# Substitutions in a minibinder against PilT

A glycine, with no side chain to cover it, lies in a target helix beside a tyrosine and an isoleucine. That helix, with nearby strands and loops, forms the site studied here on the twitching motility protein PilT from Eubacteriales. The sequence may represent just one domain.

Target sequence: MVQILAGEKGEGKTKILIDLANESVSTSDGDVIYIDDDKRHIYDLNHKIRFVEVSEFPLANYRELIGFIYGIFSQNSDITKVFVDGIFKIVQSLGNEDLIKLVARLDSMSKAYNVDFVLAGNVDPAELPKEVEQYIRK

Starting binder, 63 residues: SEKRERLARVTEEVQDQLREVAKKGDWKEGRKIIRDALEEQGPDFKELAQYLRYFLIGLKALQ

Predicted structure:
Amino acid sequence: MVQILAGEKGEGKTKILIDLANESVSTSDGDVIYIDDDKRHIYDLNHKIRFVEVSEFPLANYRELIGFIYGIFSQNSDITKVFVDGIFKIVQSLGNEDLIKLVARLDSMSKAYNVDFVLAGNVDPAELPKEVEQYIRK
Amino acid sequence: SEKRERLARVTEEVQDQLREVAKKGDWKEGRKIIRDALEEQGPDFKELAQYLRYFLIGLKALQ
């Protein structure tokens, strides 16, 4: 399953995402991954969550993010949940057309690997393309 | 196209090689494999080479 946690900056998305990640530790039969460019969030996460800090290697486009995730999955086949905080900040260029392609690819990966993805981003959900509406978390 | 199919095959072959070097922790060899593939394939492979660089970083990310 793929979910998009959309909202404007300051609307509490990071807190919601962290709470979801922490709750998933007790319900997950595998590893939980939390991808973020802000190291300070590790303090709020359950110590069993694998924190992946990405501030030192900016991702230019969605294909680089896909490569990064595939590399993680190739090393660890026990991953069941992936949380990404700040998707539009982590990927330097992520317009609507590329977002549609990213979500479609993550949905395919979710089915192939039995992994849930939650992507948080600073965006008004009304501004997201229609093709990703089914993935928007209310 | 035949070019896109060739580049896809090369990408998959490099990914297999990168998985093997990751088992040994030979990250310098991994970067060399990507660099050599880009040199052999030329500029059309440039975006795939960056994808492969991040694939290699991902292989290392949880270690």

The binder meets the site mainly through its third helix and the short tail after it. Each mutant is built from the best design so far, the incumbent, and compared with it. All structures and outcomes here are computed, and none is measured.

## 1. Y54→N and L59→N

With Y54→N and L59→N in the binder's third helix, predicted affinity holds level. N54 still touches target E64 and F68 but loses the tyrosine's contacts with target F57, P58 and L59. Binder N59 adds hydrogen bonds to target G71, S74 and Q75. Gains and losses may cancel, and the starting design remains the incumbent.

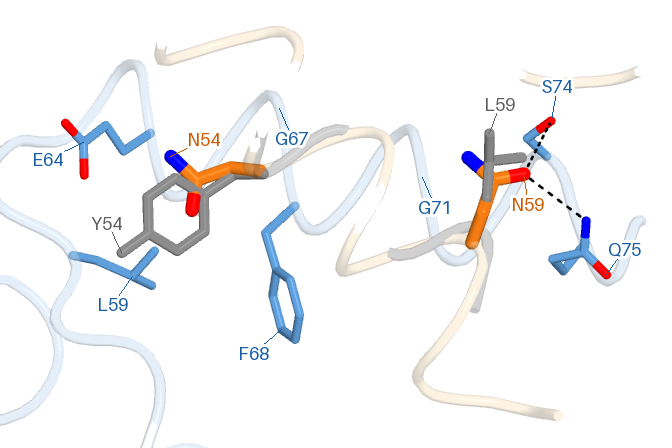
Y54→N and L59→N near target E64, F68, S74 and Q75, with old side chains gray, new ones orange and target residues blue. Here and below, any dashes link polar atoms that lie close in one sampled model; only those that persist from model to model count as bonds in the text.

## 2. L48→D

L48→D raises predicted affinity sharply. The leucine, in the third helix, has no consistent partner, whereas the aspartate forms a salt bridge with target R63. Pairing opposite charges where a hydrophobic side chain sat idle is the likely gain. This mutant becomes the incumbent.

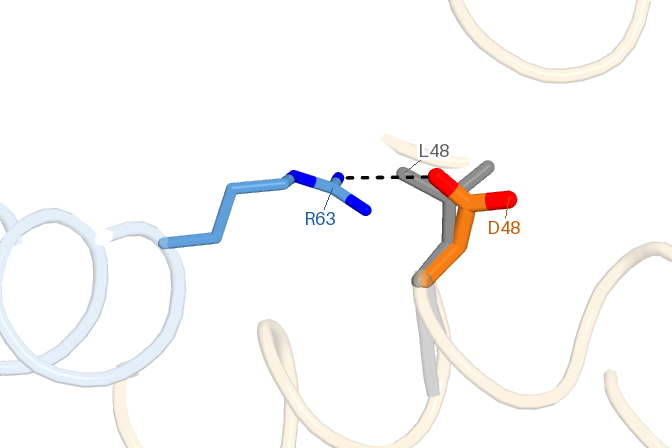
L48→D beside target R63.

## 3. A22→V and L62→S

Combining A22→V in the first helix with L62→S in the tail causes a steep fall in predicted affinity, and the binder cannot be placed reliably. In the incumbent, A22 only grazes target Q75, while L62 nestles against target I33, R50, I72 and N76. A small polar serine would probably leave that pocket unfilled, though the valine may also contribute.

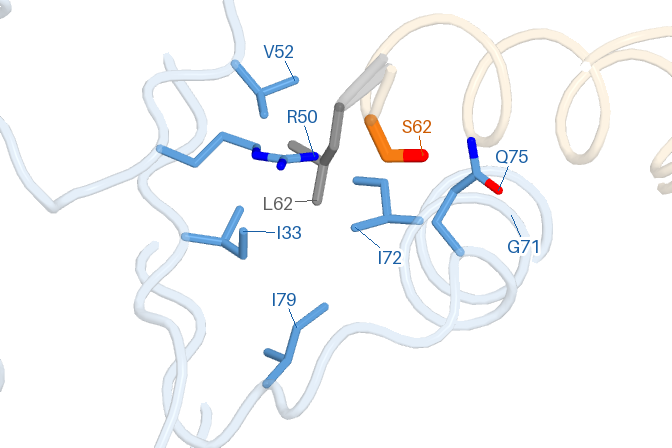
L62→S with target I33, R50, I72 and Q75.

## 4. L62→I

Predicted affinity falls steeply with L62→I alone. Isoleucine keeps the backbone hydrogen bond to target R50 and still touches R50 and I72, but loses target I33 and N76. Binder A61 also parts from I72. The two side chains are isomers, so shape appears to matter: branching nearer the backbone may limit reach into the pocket.

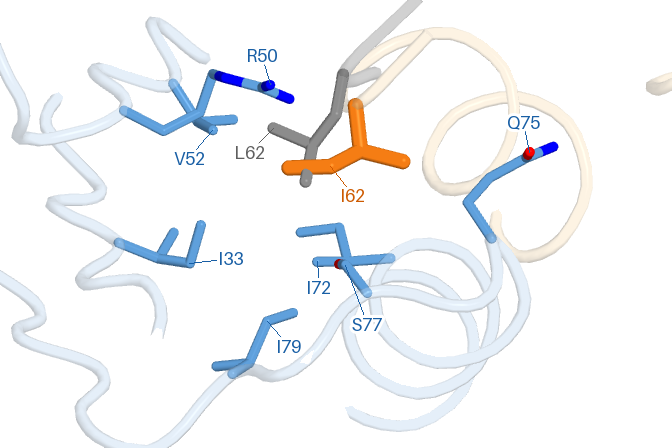
L62→I among target I33, R50, V52 and I72.

## 5. I57→V and L62→M

The mutant carrying I57→V and L62→M shows a large drop in predicted affinity. Binder V57, in the third helix, still meets target F57 and F68, and M62 keeps the leucine's partners while adding target Q75. Binder A61 trades its contact with target I72 for a backbone hydrogen bond to target R50. These modest shifts do not explain the size of the drop.

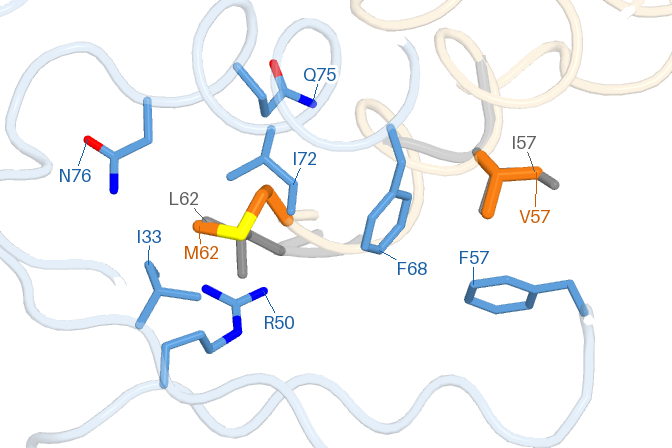
I57→V and L62→M near target I33, R50, F57, F68 and I72.

## 6. Q50→H and L59→Y

Q50→H and L59→Y together lower predicted affinity greatly, leaving no trustworthy model of the complex. Binder Q50 normally rests against target E64, and binder L59 against target G71 and S74. A tyrosine may be too bulky for this close approach between helices, but the substitutions cannot be judged separately.

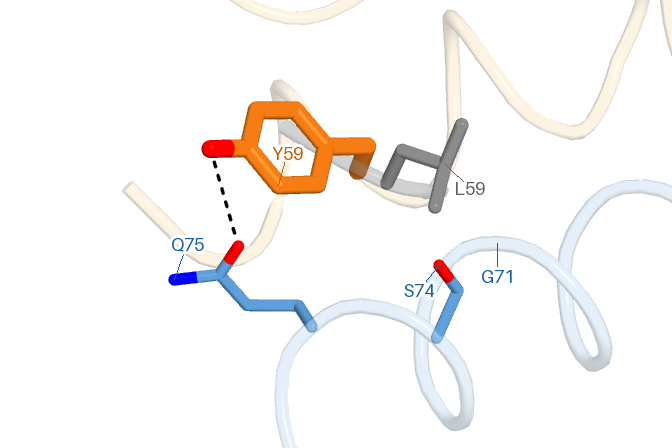
L59→Y near target G71, S74 and Q75.

## 7. D48→Y and F55→L

After D48→Y and F55→L, predicted affinity is far lower, and the binder docks in another way. Y48 hydrogen-bonds to target E56 in place of the bridge to R63. Binder residue 55 leaves target Y70, G71 and S74 for target F57 and E64. Removing a charge pair and an aromatic contact together plausibly unseats the third helix.

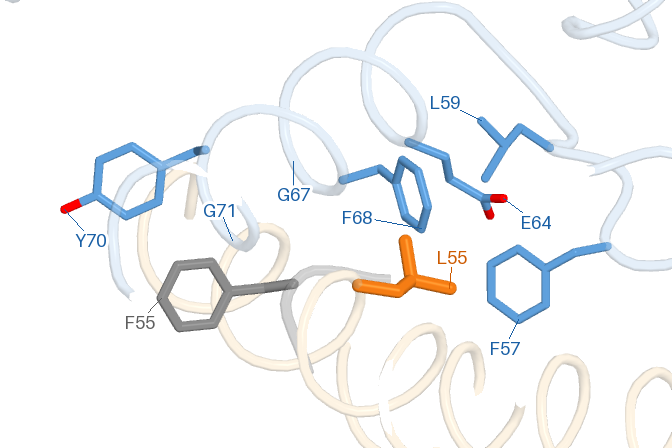
F55→L with target F57, E64, F68 and Y70.

## 8. F55→M

F55→M on its own lowers predicted affinity. Methionine touches target G67 and Y70 but gives up G71 and S74. In the binder's first helix, Q15 gains contact with Y70, and R19 moves its hydrogen bond from S74 to Y70. A flat ring probably covers the surface at G71 better than a flexible chain does.

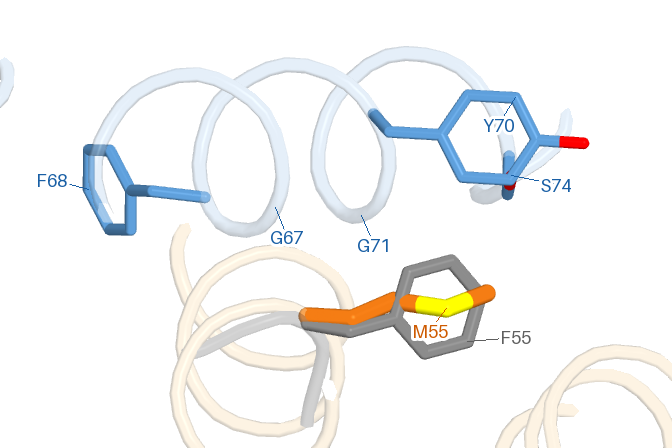
F55→M beside target G67, Y70, G71 and S74.

## 9. Q50→M and L59→I

A large fall in predicted affinity follows Q50→M and L59→I. Binder M50 only brushes target E64, and binder I59 keeps target G71 but exchanges S74 for Q75. Binder Y51 gains target Y70, while R19 loses its hydrogen bond to S74. Weaker engagement of S74 may contribute, though neither substitution can be singled out.

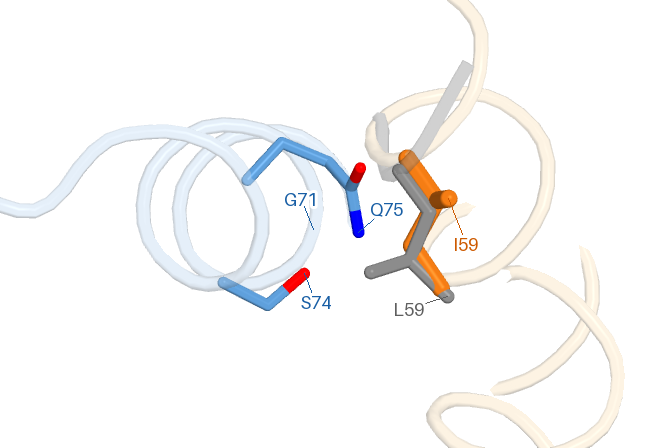
L59→I beside target G71, S74 and Q75.

## 10. Q50→N and Y54→S

Predicted affinity rises with Q50→N and Y54→S. Binder N50 makes only glancing contact with target E64, and S54 keeps E64 and F68 while giving up the target loop from F57 to L59. Binder L59 shifts from target S74 to Q75, Y51 loses target I66, and R4 comes near the like-charged target R63.

The contacts offer no clear reason for the rise, although smaller side chains might let the helix settle more comfortably. Both substitutions join D48 in the new incumbent.

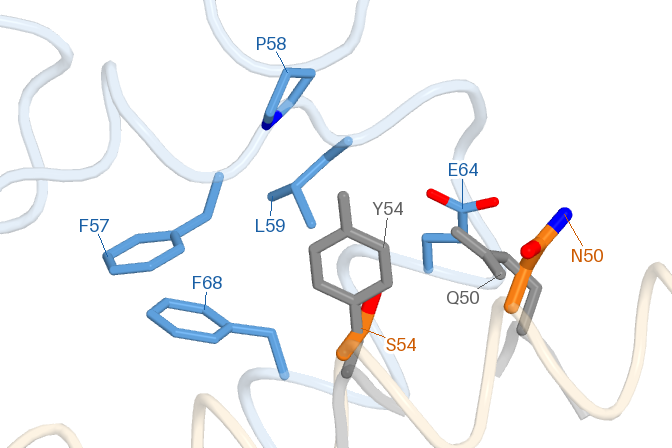
Q50→N and Y54→S near target F57, P58, L59, E64 and F68.

## 11. E47→R and D48→R

Reversing two charges in the third helix, E47→R and D48→R, leaves predicted affinity about the same. The binder adopts another orientation, in which R48 forms a salt bridge with target E56 instead of R63, and R47 skims target E53. One charge pair may be standing in for another. The incumbent stays.

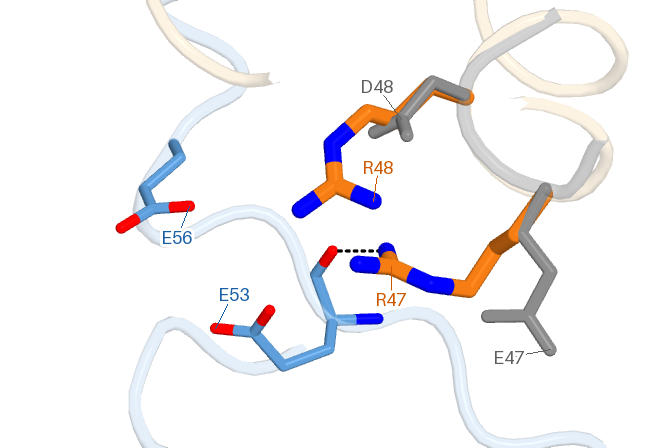
E47→R and D48→R near target E53 and E56, with the old binder overlaid on the new pose.

## 12. I57→D

I57→D makes little difference to predicted affinity. The aspartate touches target F57 and F68, as the isoleucine does. Binder L59 returns from target Q75 to S74, and R4 moves away from target R63. A charge beside aromatic rings is often costly, so this position may be partly exposed to water. The incumbent keeps I57.

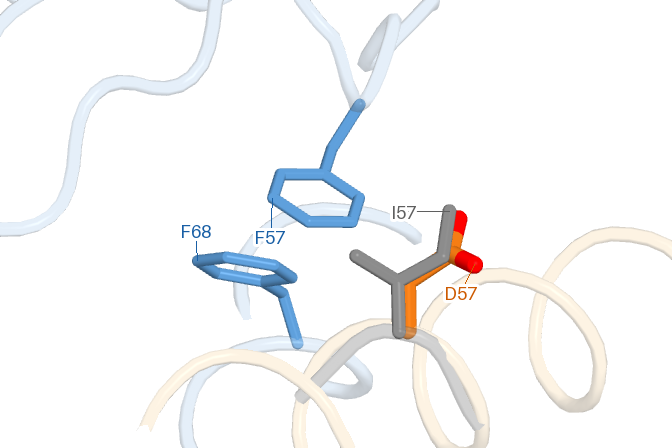
I57→D beside target F57 and F68.

## 13. E47→L

With E47→L, predicted affinity falls a long way. The glutamate has only a faint contact with target R63, and the leucine has no lasting partner. Binder R19 and Y51 gain contact with target S74 and I66 respectively, and R4 leaves R63. None of this explains so large a loss, though the position may favor a polar side chain.

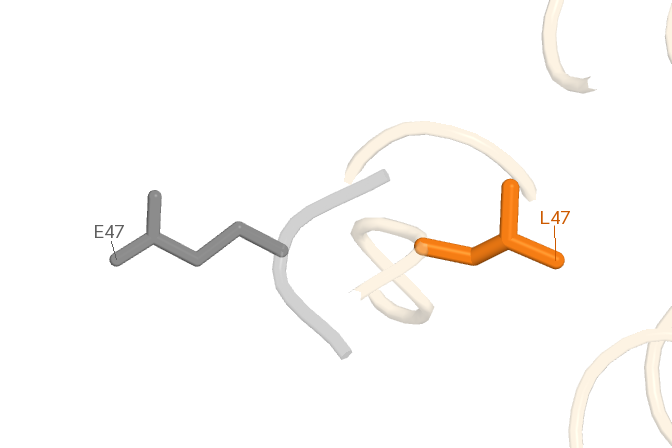
E47→L, with the old binder overlaid on the new pose and no target residue near enough to draw.

## 14. S54→H and L62→Q

Pairing S54→H with L62→Q brings predicted affinity down. H54 reaches target L59 and hydrogen-bonds to the backbone of target P58. Q62 adds a hydrogen bond to target R50 and touches Q75, but loses I33 and N76. Binder G58 and A61 also lose their links to target I72. The new polar bonds apparently fail to make up for the looser fit around the tail.

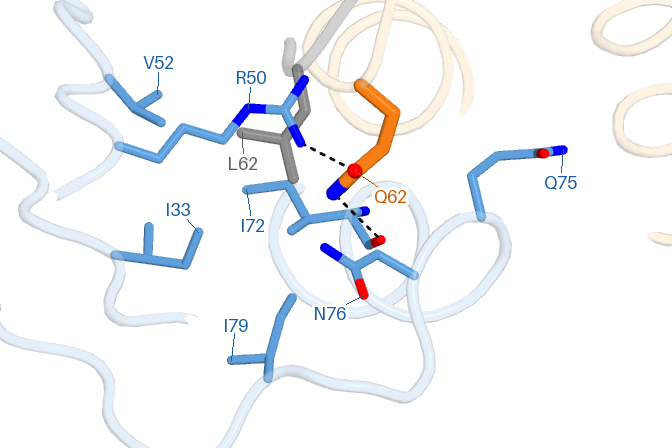
L62→Q among target I33, R50, I72 and Q75.

## 15. F55→L and A61→F

F55→L with A61→F gives a large decline in predicted affinity. Like methionine earlier, L55 touches target G67 and Y70 but misses G71 and S74. F61, at the end of the third helix, keeps target F68 and reaches V52 and F57 but loses I72, and binder L62 loses target I33. The added ring may displace the tail, compounding the loss at position 55.

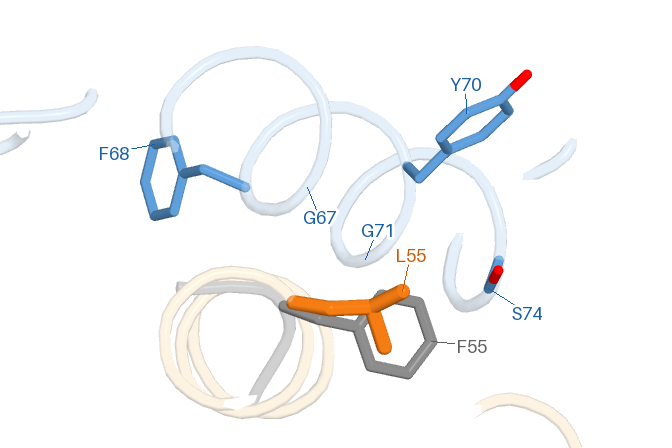
F55→L beside target G67, Y70, G71 and S74.

## 16. E47→D and S54→R

Predicted affinity is essentially unchanged by E47→D and S54→R. D47 preserves the negative charge and the faint contact with target R63. R54 adds a salt bridge to target E64, contact with target L59 and a hydrogen bond to the backbone of target P58. Exposed polar bonds compete with water, which may be why they bring no net gain. Neither substitution is kept.

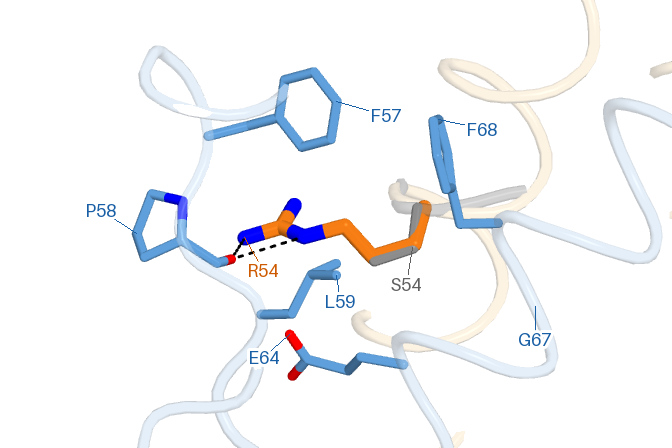
S54→R near target P58, L59, E64 and F68.

## 17. N50→H and G58→N

Introducing N50→H and G58→N sends predicted affinity far down, with no dependable placement of the binder. In the incumbent, G58 in the third helix comes close enough to target I72 for a hydrogen bond between backbones. A side chain probably obstructs that approach, although the earlier mutant with H50 also lacks a reliable placement.

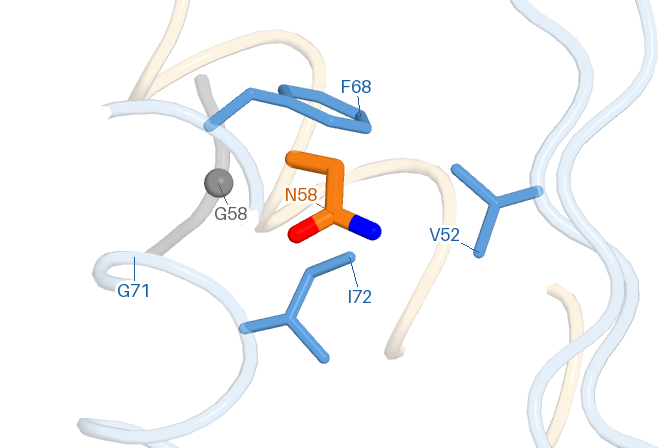
G58→N among target V52, F68, G71 and I72.

## 18. E47→M and G58→M

For E47→M with G58→M, predicted affinity again falls steeply and the binder's position is uncertain. Methionine at 58 could crowd the approach to target I72. However, a hydrophobic residue at binder position 47 is costly by itself in mutant 13, so the glycine's role remains an inference.

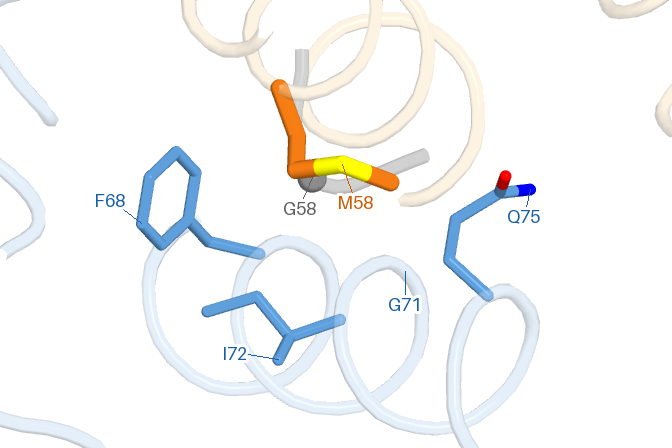
G58→M among target F68, G71, I72 and Q75.

## The resulting design

The best design is mutant 10, which carries L48→D, Q50→N and Y54→S. Its interface is modelled with confidence, and its predicted affinity is far above that of the starting binder.

Final sequence: SEKRERLARVTEEVQDQLREVAKKGDWKEGRKIIRDALEEQGPDFKEDANYLRSFLIGLKALQ

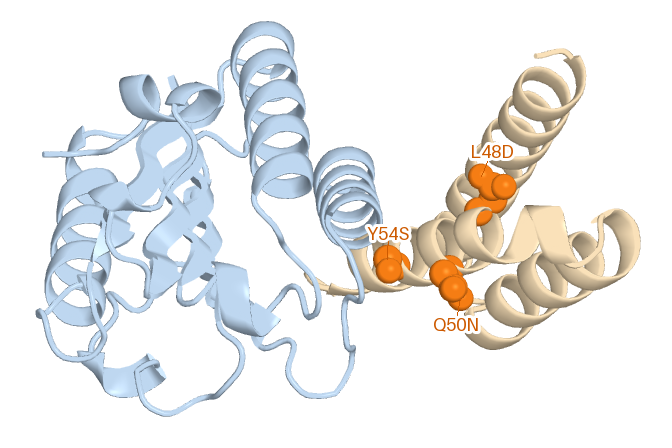
The final complex, with the target pale blue, the binder pale orange and the side chains that differ from the start as orange spheres.

## What this target wants

The predictions favor a helix lying close along the target's G67 to Q75 stretch. Binder position 55 prefers phenylalanine over target Y70, G71 and S74, and position 62 prefers leucine in the pocket of target I33, R50, I72 and N76. Between them, G58, L59 and A61 fit snugly and are best retained, although that evidence comes from paired substitutions.

At the other end, the predictions favor aspartate at binder position 48, opposite target R63, and a charged residue at 47. The small polar pair N50 and S54 does well near target E64, while position 57 accepts either isoleucine or aspartate.

The changes to avoid are a hydrophobic residue at 47, added bulk at 58 or 61, and replacement of F55 or L62, even by similar hydrophobic side chains. Extra hydrogen bonds or salt bridges do not by themselves ensure higher predicted affinity.